# Fitting a minibinder to a bacterial cysteine hydrolase

The target, a bacterial cysteine hydrolase: MILYMQSNPLSVMKKLLLIIDMQEGFRCAESEAILPNLLKLKKSFKGKIVFSKFVNYENSLFEKQLNWSKFKRIEDQKIFSELHAANNIKLKHNTYTILNKELKEFIRDNKITTVYLCGIYTDVSIIKTAMDLFDNGIETFVIKDACSSLHGKECNNSAMDSIGYILGKKHILLTDDVCS

The starting design, a 76-residue minibinder: SGWDLPDDDEAYRYARWLLRGDDDYNEADLQVIFDELRASGSRRALRVFADYAIRFKARGGDLSSEKLAYFLARIR

The two are predicted to dock like this:
């Protein structure tokens, strides 16, 4: 693992696949639909893989402003059983962005230069995190067919169009573009 | 130079990130993690695991006293 990275100078580019919030409390037809592509990515991605986990807490703005108390219990917070592996790194967050202090430290500590986004929701955490990564000078790709929104297909497609304008259309990929 | 040491211990860095929080591991998960860290050959990574496992058990985590003793014996 380390030796393979050191023996290939052209591999100094450090890539991160960030699989956003694929958690049991978000399980529905829309989130399940991207599982085949996420499994393909998890199996073949050449780089670091991190799962994000949304965790709600007592008296959060989700509770106070949105009247929404889900994700305070472990049953909601668990990563989809199809994607679970004990040895996968999982980083918690409690807002819309995934790019919090913990992920920033991970990126710096592991010398990550390029981040690939997938998971849910395209129109919430994915677009917010794409902007935050861009603002922090990190090359960012979004894997279109591995992103979904529980708000439906129209919201997902509109958000993906916006992401394309924000990042540039060359930074919107398909699973097969990454898995080659 | 002063650049020749600890930065190269990828298994240690990996262990620090993997075992950072209050994850919902069960005993089988901890066995998988232990086996991978032991296979890496990194004593520092195994120290991270030992410290985590002790705290995990103390907080009522899903880990038997027998399994904790098994882990600690093999980390010496």
């Amino acid at each position: 693992m380390i030796l393979y990275m050191q023996s290939n100078p052209l591999s100094v580019m450090k890539k991160l696949l960030l699989i956003i919030d694929m958690q049991e409390g978000f399980r529905c037809a829309e989130s399940e639909a991207i599982l085949p592509n996420l499994l393909k990515l998890k199996k073949s991605f050449k780089g670091k893989i991190v799962f994000s986990k949304f965790v709600n807490y007592e008296n959060s703005l989700f509770e106070k402003q949105l009247n929404w108390s889900k994700f305070k219990r472990i049953e909601d917070q668990k990563i989809f059983s199809e994607l679970h592996a004990a040895n996968n790194i999982k980083l918690k967050h409690n807002t819309y962005t995934i790019l919090n202090k913990e992920l920033k430290e991970f990126i710096r500590d592991n010398k990550i230069t390029t981040v690939y986004l997938c998971g849910i929701y395209t129109d919430v955490s994915i677009i917010k995190t794409a902007m935050d990564l861009f603002d922090n000078g990190i090359e960012t790709f979004v894997i279109k067919d591995a992103c979904s929104s529980l708000h439906g297909k129209e919201c997902n497609n509109s958000a993906m169009d916006s992401i394309g304008y924000i990042l540039g259309k060359k930074h919107i990929l398909l699973t097969d573009d990454v898995c080659s | 130079s002063g650049w020749d040491l600890p930065d190269d211990d990828e298994a240690y860095r990996y262990a620090r990130w993997l075992l950072r929080g209050d994850d919902d591991y069960n005993e089988a998960d901890l066995q998988v993690i232990f086996d991978e860290l032991r296979a890496s050959g990194s004593r520092r990574a195994l120290r991270v695991f030992a410290d985590y496992a002790i705290r995990f058990k103390a907080r009522g985590g899903d880990l038997s006293s027998e399994k904790l003793a098994y882990f600690l014996a093999r980390i010496r």

The site centres on a target loop running through H84, A86, N87 and I89, the strand that follows it, and a helix bearing E102, E105, F106 and D109. The binder's first helix lays Y14, W17 and L18 against the target's I89, while its second helix covers A86. Salt bridges tie the binder's E10, R20 and D24 to charged target residues.

All structures and shifts in binding described here come from computation, not from experiment. Each mutant is built on the running best and compared with it.

## Around the target's A86 loop and D109

The first mutant is I33Y, in the binder's second helix, where isoleucine rests against the target's A86. The result is a large predicted loss. No reliable bound arrangement emerges, so the tyrosine's contacts are unknown, but its ring may be too bulky to sit so close to the loop.

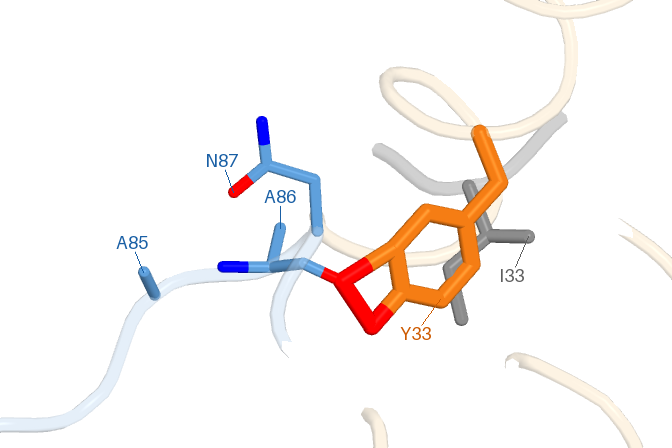
I33Y beside A85, A86 and N87, with the old side chain in gray, the new one in orange and target residues in blue. The close-ups each come from a single predicted structure, whose polar contacts are dashed; the description keeps to bonds found in a majority of the models.

L18Y replaces a first-helix leucine that nestles against the target's N87, N88 and I89. This too brings a large predicted loss. The binder's placement becomes uncertain, perhaps because a long, flat ring cannot follow the loop's contour as leucine does.

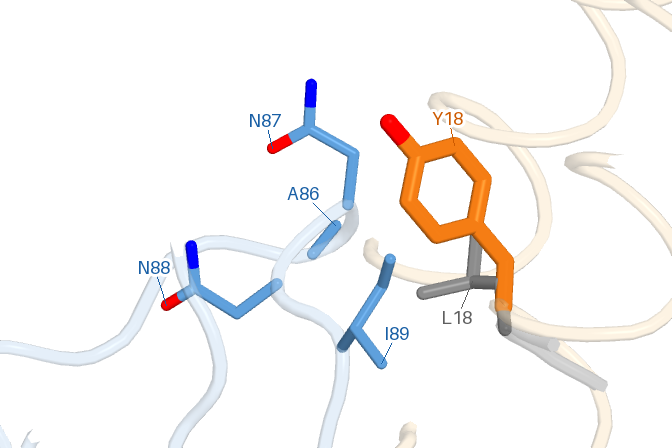
L18Y with the target's A86, N87, N88 and I89.

The next mutant pairs R13I with Y52F. The binder's R13, in the first helix, leans on the target's D109, while Y52, in the third, has no lasting target contact. Together they give a predicted gain and become the running best. I13 only grazes the target's D109 and N110, and F52 stays out of the interface. These contacts do not explain the gain, and neither change can be credited alone.

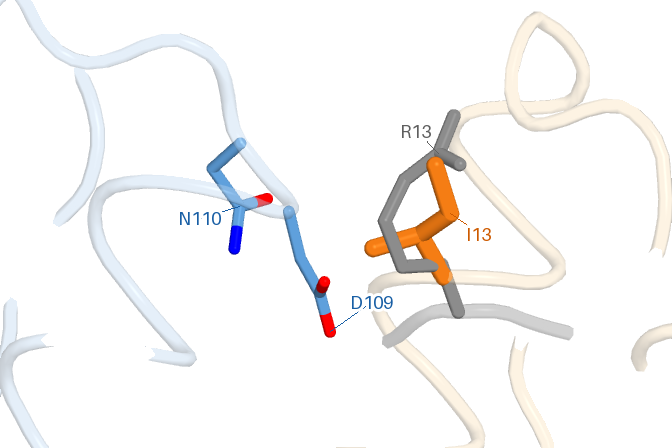
R13I near the target's D109 and N110.

E36S shortens a second-helix glutamate that lies against the target's N87 and hydrogen-bonds to it. A predicted loss follows, so glutamate stays. Serine keeps no steady hold on the target, probably because it is too short to reach N87.

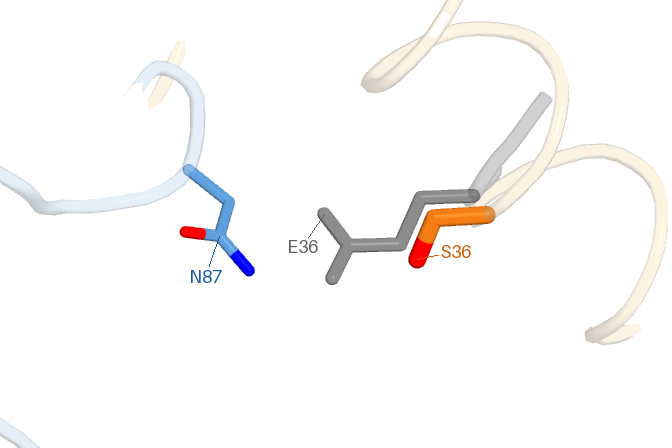
E36S and the target's N87.

R16K swaps one positive side chain for another at a first-helix position with no consistent target contact. Predicted binding is about the same, and arginine is retained. Lysine does form a salt bridge with the target's D109, but such a pairing may barely repay the cost of drawing both charges away from water.

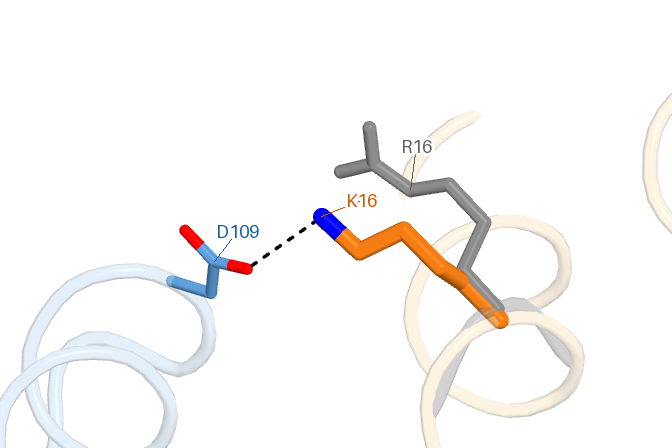
R16K and the target's D109.

E36Y puts a ring in place of the glutamate that touches and hydrogen-bonds to the target's N87. The prediction is essentially unchanged, and the running best stands. Tyrosine lies against N87 without the hydrogen bond, and the binder shifts on the target. Taken with serine, this suggests that reaching N87 matters more than charge, though the shift clouds the comparison.

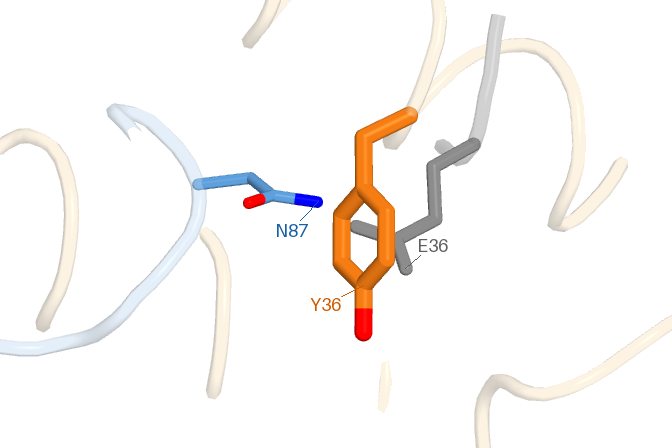
E36Y beside the target's N87.

## The target's I89, L91 and F106 and their surroundings

L18F tries phenylalanine where the binder's leucine now touches the target's N87 and I89. The predicted loss is large, and the complex cannot be modelled with confidence. Since phenylalanine lacks tyrosine's hydroxyl, the ring itself is the likely trouble in both mutants.

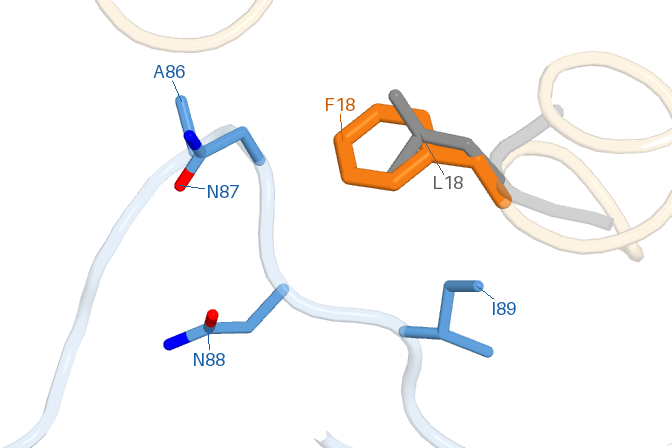
L18F against the target loop from A86 to I89.

W17F trims a first-helix tryptophan that spans the target's I89, L91, E105, F106 and D109 and hydrogen-bonds to D109. Predicted binding holds roughly level, and the change is not carried forward. Phenylalanine gives up L91 and the hydrogen bond but keeps the other packing, while the binder's R16 and R20 gain salt bridges to the target's D109 and E105, respectively. A smaller ring seems able to do most of the job, possibly helped by those pairings.

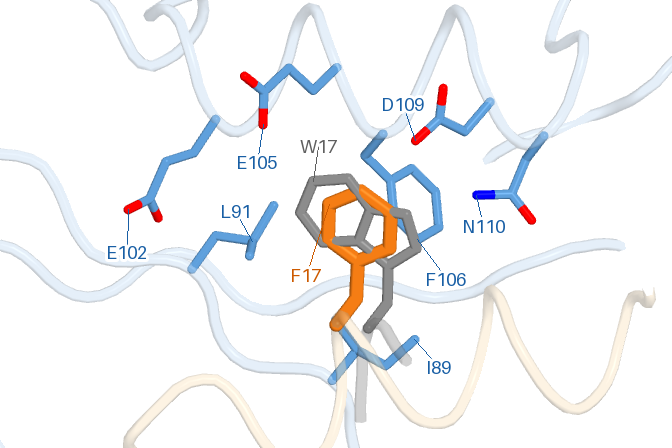
W17F among target residues including I89, L91, E105, F106 and D109.

W17I exchanges the same broadly packed tryptophan for a short, branched side chain. This time there is a large predicted loss. No dependable binding position is found, which suggests that being hydrophobic is not enough and that the patch needs the breadth of a ring.

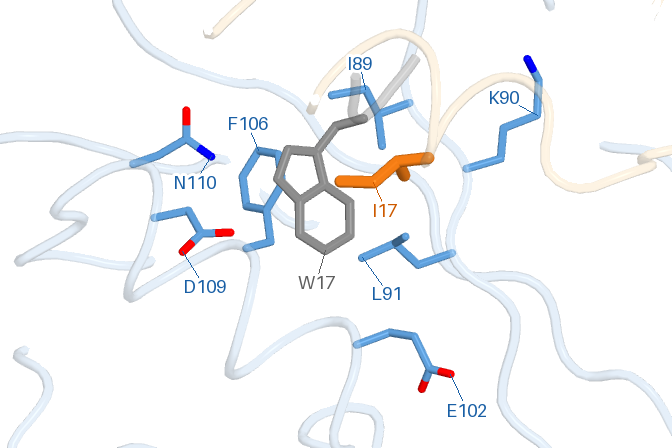
W17I with target residues including I89, L91, F106 and D109.

I13H alters the binder isoleucine that brushes the target's D109 and N110. It comes out as a predicted loss. Histidine makes no stable target contact, and the binder's W17 loses both its packing and its hydrogen bond with D109. Position 13 is one helical turn from W17, so it may influence how that ring sits.

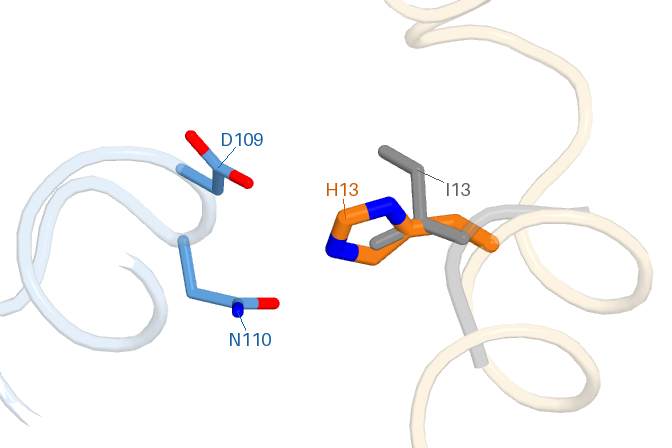
I13H near the target's D109 and N110.

G21L adds a side chain in the loop after the binder's first helix, where glycine has no regular contact with the target. The mutant earns a predicted gain and takes over as the running best. Leucine lies along the target strand at K90, L91 and K92. The binder's D23 also gains salt bridges to the target's K53 and K92, although its Y14 loses a hydrogen bond to the N87 backbone. Leucine probably extends the hydrophobic contact, since lysines offer nonpolar stems as well as charged tips.

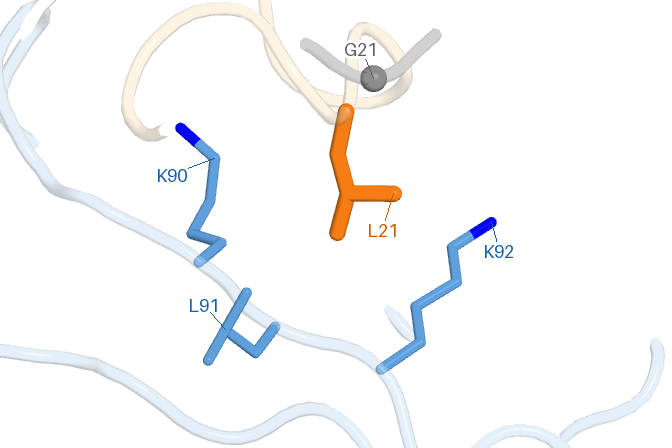
G21L alongside the target's K90, L91 and K92.

W17M substitutes a flexible chain for the ring that reaches from the target's I89 and L91 across to its helix. A large predicted loss results. Methionine touches only the target's F106, which supports the idea that a flat aromatic face is needed to bridge this surface.

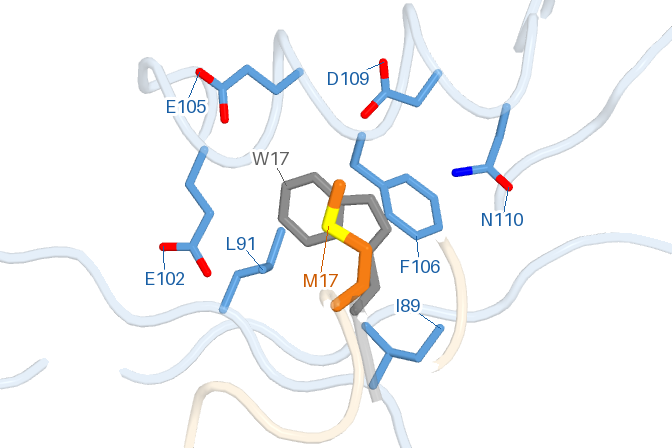
W17M amid target residues including I89, L91, F106 and D109.

L18Q puts a polar side chain of similar size where leucine meets the target's N87 and I89. Here again the predicted loss is large. Glutamine touches N87 and hydrogen-bonds to the target backbone at A86 and N88, but the binder's W17 parts from I89 and its L21 from K92. The new hydrogen bonds apparently cannot replace leucine's compact, nonpolar fit.

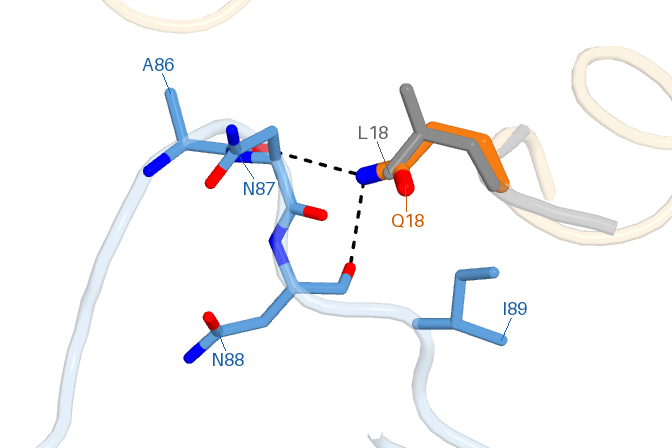
L18Q with the target's A86, N87, N88 and I89.

## The rim of the interface and beyond

P6S changes a proline in the binder's N-terminal loop that has no sustained contact with the target. It yields a predicted gain and joins the running best. Serine makes no such contact either, but the binder's G2 backbone now hydrogen-bonds to the target's K48, and its W3 settles onto K48 and I89. Meanwhile, the binder's W17 stops packing against D109. Removing the rigid proline may free the tail to reach the target.

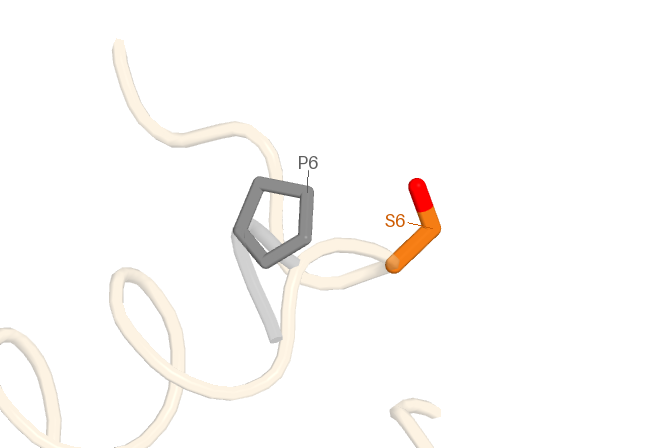
P6S, with the old binder laid onto the new pose and no target residue close enough to draw.

F71W enlarges a ring in the binder's fourth helix that does not engage the target. There is no appreciable predicted gain or loss, so phenylalanine remains. Tryptophan also stays clear of the interface, which probably explains the indifference, although the binder's R20 loses its salt bridge to the target's E105.

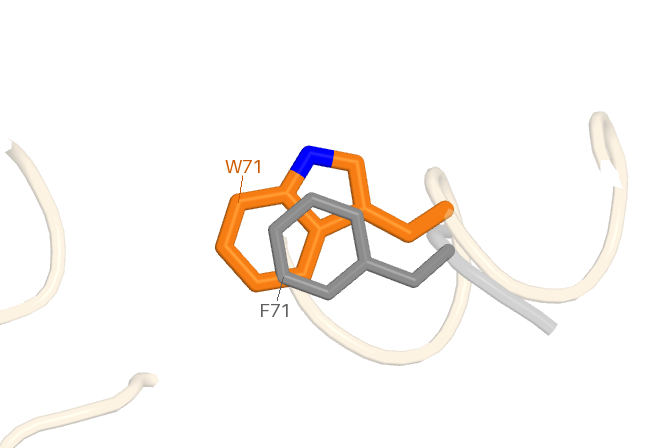
F71W, with no target residue near enough to show.

D23E and I33R arrive together. The binder's loop residue D23 touches the target's I74 and forms a salt bridge with K92, while I33 sits against A86. The pair produces a predicted loss and is dropped. E23 keeps the aspartate's contacts, and R33 trades packing for a hydrogen bond to the A86 backbone. The binder's D24 gains a salt bridge to K90, but its L18, R20 and L21 lose packing against the target's I89, E102 and L91, respectively. Arginine may be unsettling the fit, though the two changes cannot be separated.

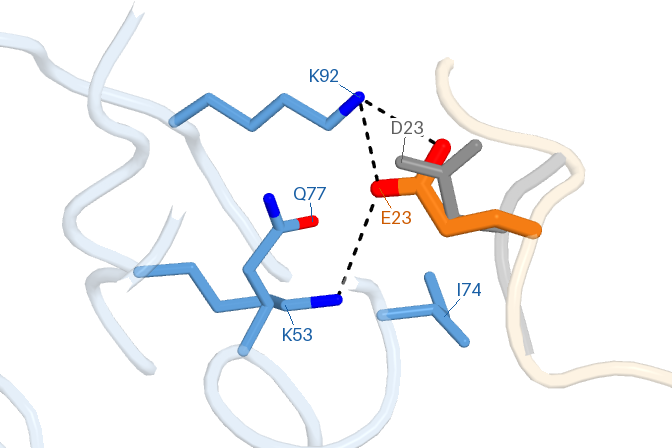
D23E with the target's K53, I74, Q77 and K92.

## The whole interface

The best design overall carries P6S, R13I, G21L and Y52F. It shows a large predicted gain over the start, and its interface is modelled with confidence.

Its sequence: SGWDLSDDDEAYIYARWLLRLDDDYNEADLQVIFDELRASGSRRALRVFADFAIRFKARGGDLSSEKLAYFLARIR

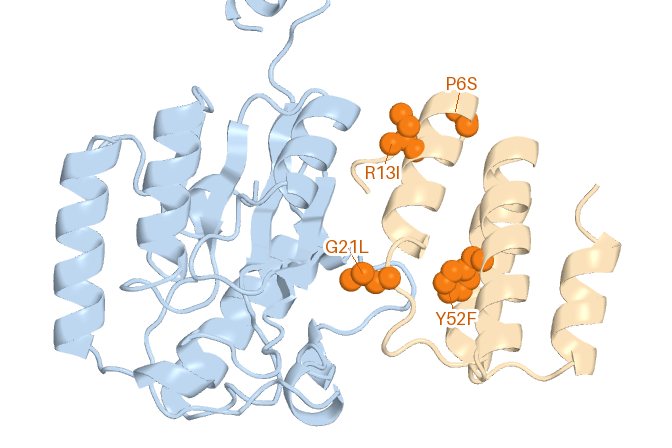
The whole final complex, with the target in pale blue, the binder in pale orange and side chains that differ from the start as orange spheres.

The predictions favor a binder built around well-fitted nonpolar contacts. Position 17 needs an aromatic ring, tryptophan or phenylalanine, over the target's I89 and F106. Leucine at 18 and isoleucine at 33 suit the target's A86 to I89 loop best among the residues tried, and leucine at 21 extends the packing onto the neighboring strand.

At the edges, the predictions favor a side chain at 36 long enough to reach the target's N87, isoleucine over histidine at 13, and serine over proline at 6, which appears to let the binder's W3 join in. The binder's E10, D23 and D24 complement target lysines, and its R20 pairs with target glutamates, though their individual worth is untested.

The changes to avoid are rings at 18, tyrosine at 33, and isoleucine or methionine at 17. In these models, a new hydrogen bond or salt bridge is no assurance of a gain, particularly when it comes at the cost of packing.